Client: My target is a four-helix bundle copper-binding protein: MTYTAQMIETYPAEIELDHQELARVIDALSNCAQTCTACADACLSEPADELPRLARCIRDNLDCADICTTTASVLSRHTGYDAALTHAQVRAALQATKTCGDSCEEHASTHEHCRICAQACRETQQALESLLPKLEPKGQGPRQPSQAAPQQGG

The starting minibinder is: GLSEELQEIYDLLMSDSPKRIEDISAFFNRFAKDHGMLSGKIDEILELLKTASKKDREQFMKFFLKHYLNFDRTGDKNFFALLYNDFANYLQ

How does it sit?

Consultant: Binder helix 1 lies against target A48, D49, P52 and A55. Helix 4 covers target L44, L51 and I58, and forms salt bridges with target R59 and D66. All structures and binding outcomes here are computed, not measured.

Client: Binder K62 hydrogen-bonds to target E46's backbone and touches L51; binder L69 meets target I58 and R59. Do K62R and L69V improve binding?

Consultant: Yes, predicted binding rises sharply, making this mutant the baseline. R62 adds a hydrogen bond to target L44's backbone, and V69 adds contact with target A55. Arginine's extra donors and valine's compactness may both help, but their effects aren't separated.

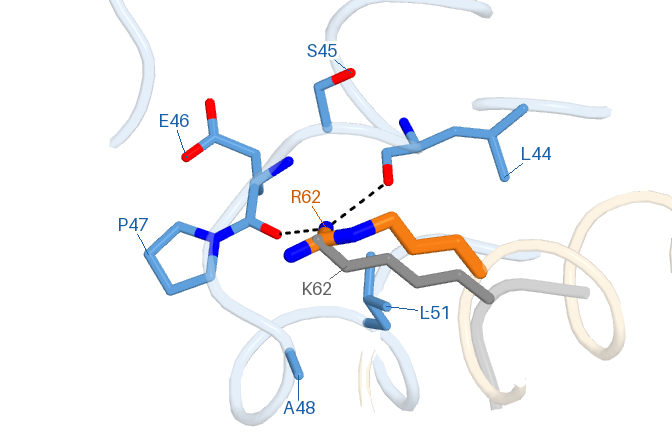
K62R beside target L44, E46 and L51, with the old side chain gray, the new orange and target residues blue. In every panel, a dashed line is a polar contact in that particular model; a bond that most other predictions lack is treated as absent in the text.

Client: Binder L6 rests on target P52. How would L6I fare?

Consultant: Likely far worse than the baseline. I6 keeps P52 and reaches target A55, but binder V69 loses A55. Branching near the backbone may disturb the packing.

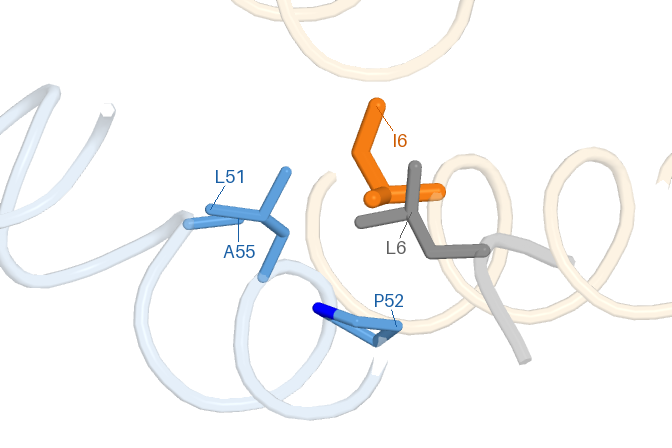
L6I beside target P52 and A55.

Client: Binder D72 forms a salt bridge with target R59. Does D72W retain, exceed or fall short of baseline binding?

Consultant: It is predicted to retain it, so D72 stays. Tryptophan lies against target A55, R56 and R59, perhaps offsetting the lost bridge with broader packing.

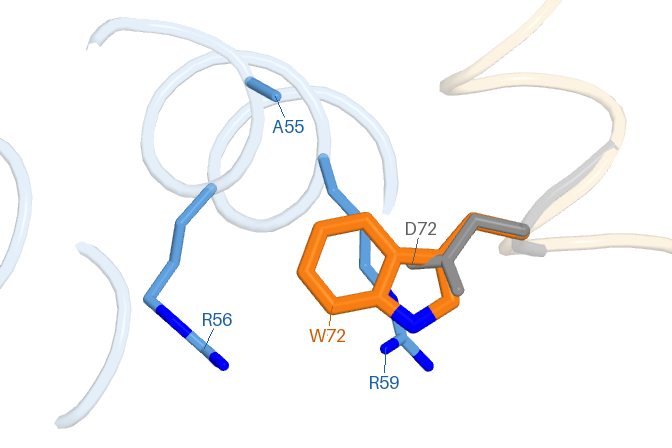
D72W beside target A55, R56 and R59.

Client: Binder R62 bonds to the target backbone, and D72 pairs with target R59. Does R62K with D72L gain or lose affinity?

Consultant: It loses much of its predicted affinity, and no reliable pose emerges. Lysine's poorer hydrogen-bonding reach may matter, but neither replacement is isolated.

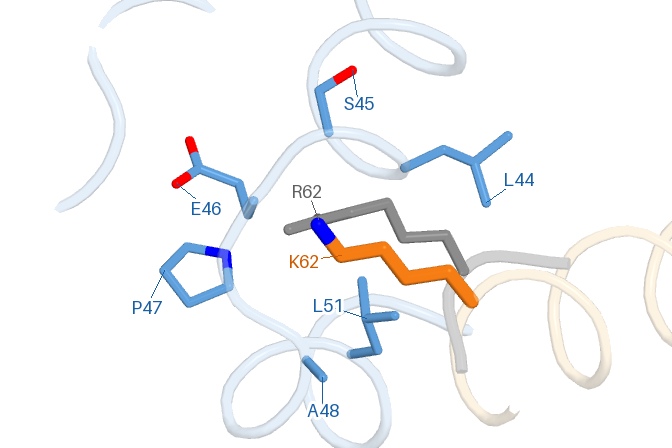
R62K beside target L44, E46 and L51.

Client: Binder L6 touches target P52, and binder E58 touches target A48. Following L6W and E58Y, how does binding compare?

Consultant: It is modelled as far worse. The binder's placement is uncertain, so contacts offer no explanation; either ring might be too bulky.

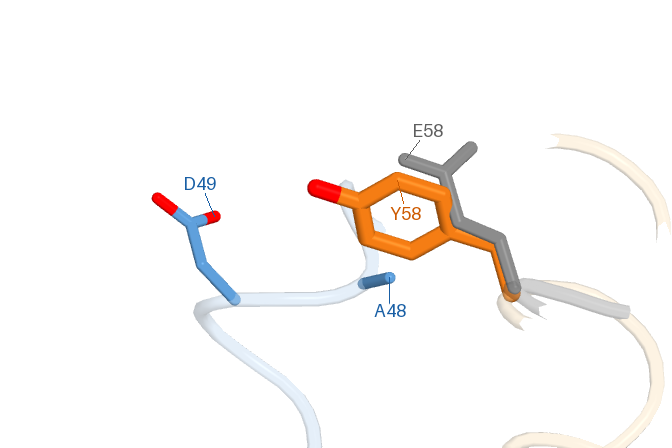
E58Y overlaid on the baseline pose, beside target A48 and D49.

Client: Binder R73 bridges to target D63 and D66 and leans on R59 and L62. What would you expect from R73K?

Consultant: Expect much weaker binding. Lysine keeps both bridges but loses that packing, and contacts elsewhere with target L44, L51 and P52 thin out. Charge alone seems insufficient without arginine's broad, flat tip.

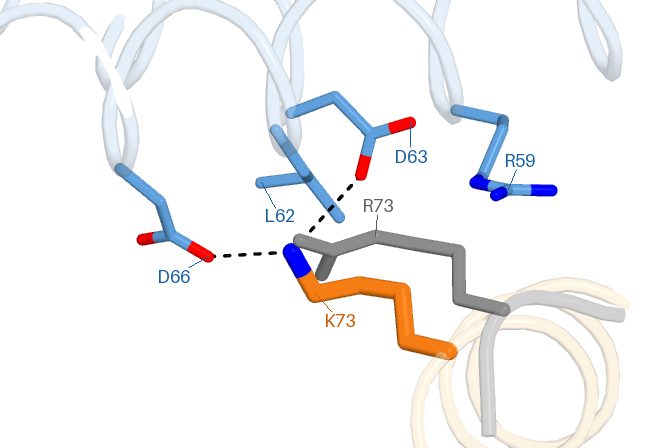
R73K beside target R59, L62, D63 and D66.

Client: Binder L65 contacts target L44, L51, A55 and I58. Does L65V help?

Consultant: Yes, predicted binding goes up, and this becomes the baseline. V65 keeps only L44 and L51, while binder M61 shifts from target L51 to A48. A smaller side chain may let the helix settle better despite touching less.

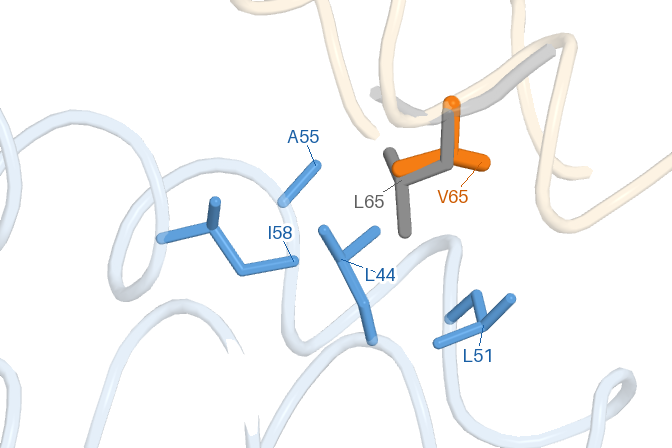
L65V beside target L44, L51, A55 and I58.

Client: Binder R62 hydrogen-bonds to the backbone of target L44 and E46. How would R62Y fare?

Consultant: Likely far worse. Tyrosine touches L44 but makes neither bond, and binder K66 and V69 lose target L44 and A55, respectively. A ring apparently cannot stand in for arginine's donors.

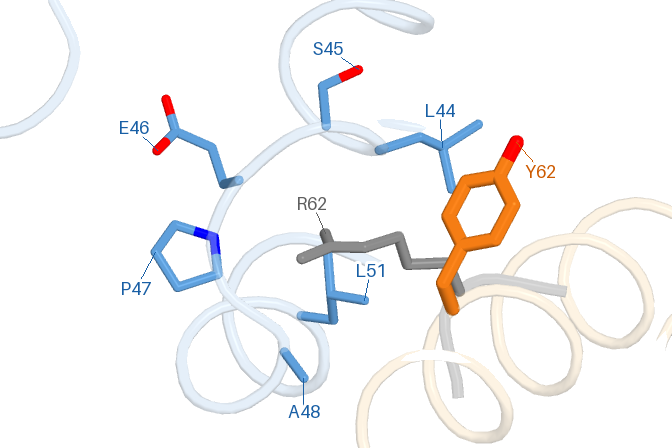
R62Y beside target L44, E46 and L51.

Client: Binder K66 lies against target L44. Does K66F match the baseline?

Consultant: It falls short in the prediction. Phenylalanine still meets L44, but binder V69 loses target A55, suggesting that the rigid ring nudges the helix.

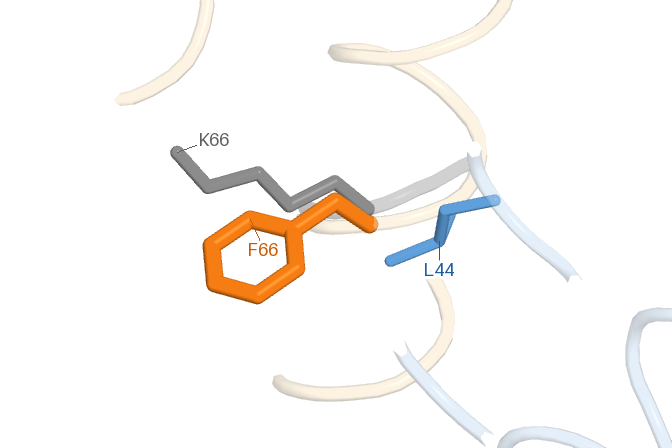
K66F beside target L44.

Client: Binder N70 grazes target L62. Does N70F gain or lose affinity?

Consultant: It loses predicted affinity. The ring finds no lasting partner, and binder V69 again leaves target A55. The added hydrophobic surface probably goes unused.

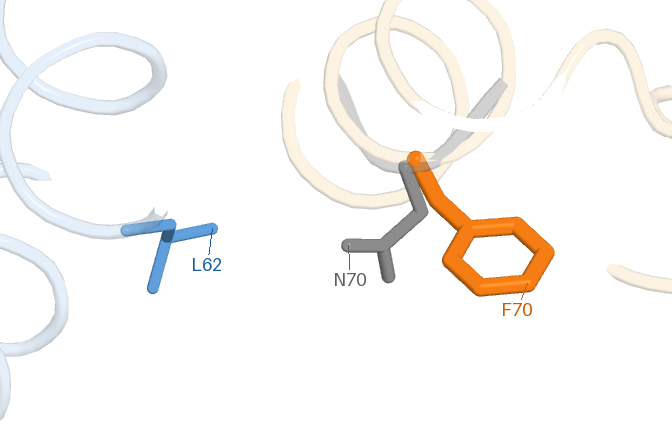
N70F beside target L62.

Client: Binder E58 meets target A48, while N70 skims target L62. Following E58M and N70Y, how does the mutant compare?

Consultant: It is predicted to bind worse. M58 keeps A48, Y70 makes no stable target contact, and binder V69 loses target A55. The resemblance to N70F points toward the ring, though methionine may contribute.

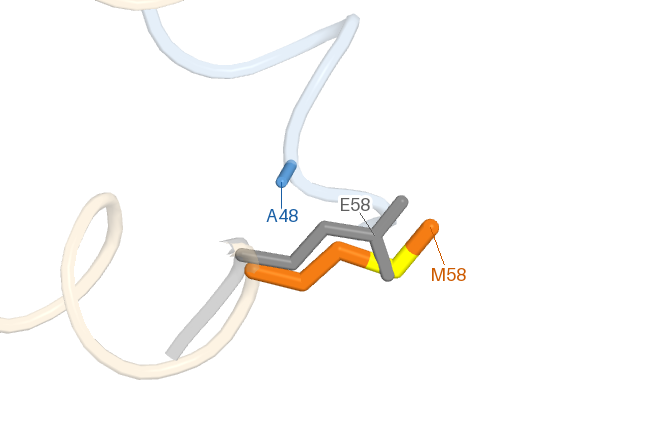
E58M beside target A48.

Client: Binder V69 sits against target A55, I58 and R59, and D72 pairs with that R59. What about V69I with D72L?

Consultant: Expect roughly unchanged binding, so the baseline stands. I69 keeps valine's partners, while L72 only brushes R59. The bridge looks dispensable, which casts suspicion on R62K in the earlier pairing.

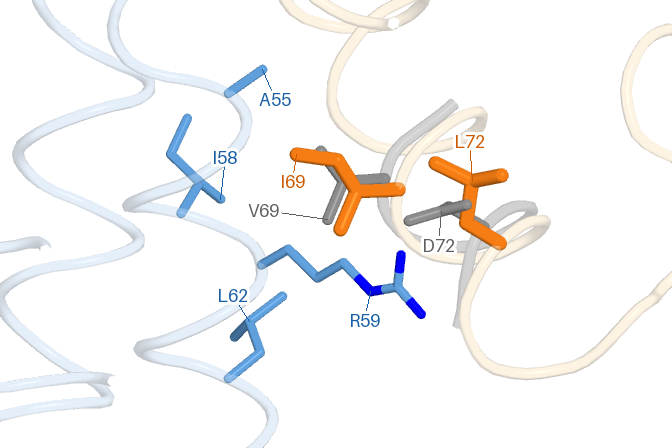
V69I and D72L beside target A55, I58 and R59.

Client: Binder R62 holds the backbone of target L44 and E46. Does R62E improve binding?

Consultant: No, predicted binding is worse. Glutamate only skims target L44, S45 and L51. It cannot donate hydrogen bonds to backbone carbonyls, which probably explains the loss.

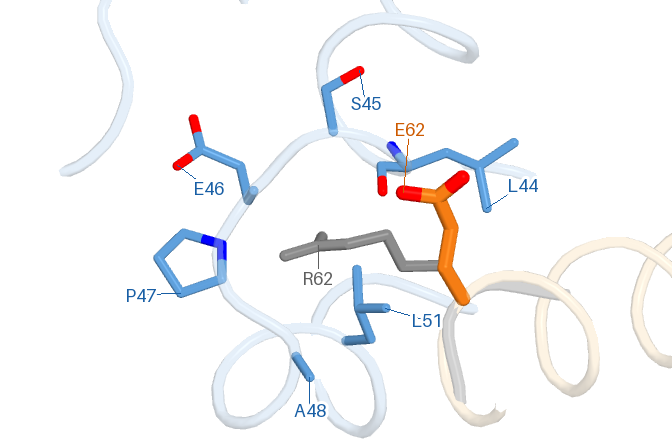
R62E beside target L44, S45, E46 and L51.

Client: Binder L2 touches target A55, and binder S3 hydrogen-bonds to target P52's backbone. How would L2D with S3Y fare?

Consultant: Likely better, and both enter the baseline. D2 has no consistent target contact, while Y3 lies against target P52 and R53. Aromatic rings often suit proline, but either replacement could be responsible.

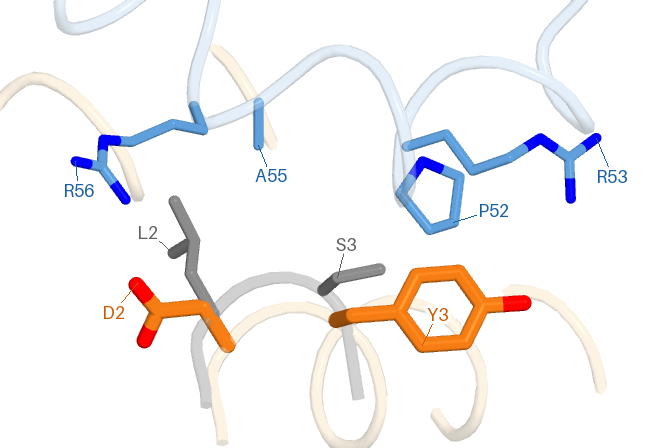
L2D and S3Y beside target P52, R53 and A55.

Client: Binder Y3 covers target P52 and R53, and N70 grazes target L62. Does Y3E with N70D retain, exceed or fall short of baseline binding?

Consultant: It retains it in the prediction, and neither replacement is kept. E3 touches the same pair, and D70 remains marginal. Position 3 may not need a ring.

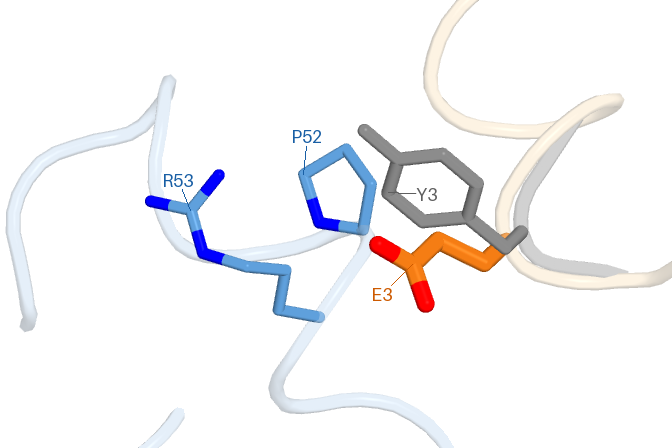
Y3E beside target P52 and R53.

Client: Binder D23, in helix 2, has no regular target contact, while Y3 meets target P52 and R53. Does Y3E with D23K gain or lose affinity?

Consultant: Neither; computed affinity is about the same, and the baseline stays. E3 keeps both partners and K23 finds none, again suggesting that position 3 is tolerant.

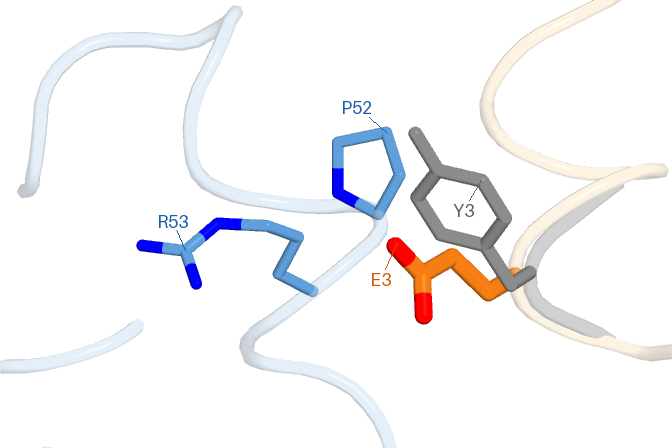
Y3E with target P52 and R53.

Client: Which design is best overall?

Consultant: The one carrying L2D, S3Y, K62R, L65V and L69V, with a confidently modelled interface and far better predicted binding than the start: GDYEELQEIYDLLMSDSPKRIEDISAFFNRFAKDHGMLSGKIDEILELLKTASKKDREQFMRFFVKHYVNFDRTGDKNFFALLYNDFANYLQ

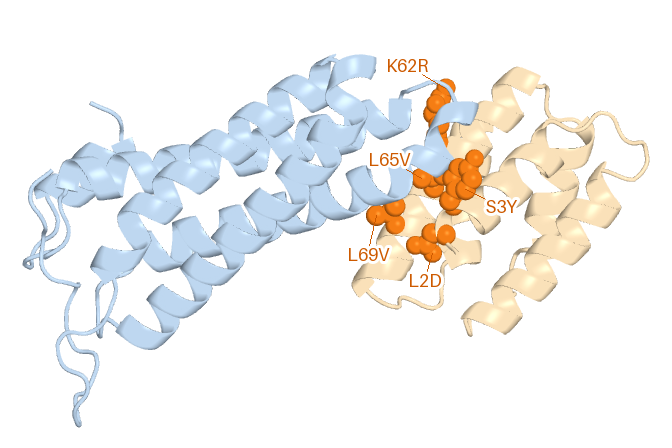
The final complex, target pale blue and binder pale orange, with side chains that differ from the start as orange spheres.

Client: What does this target want from a binder?

Consultant: The predictions favor two binder arginines: R62 to hydrogen-bond with the backbone of target L44 and E46, and R73 to pair with target D63 and D66 while packing against R59 and L62. Between them, they favor compact hydrophobic side chains, valine at 65 and valine or isoleucine at 69. Several weaker mutants lose the contact between binder V69 and target A55, so it seems worth preserving.

Around target P52, they favor binder L6, with tyrosine or glutamate at position 3, both seen only alongside D2. Binder position 72 appears to tolerate losing its charge. They disfavor replacing either arginine, isoleucine at 6, and aromatic rings at binder positions 66 and 70, or at 6 and 58 together.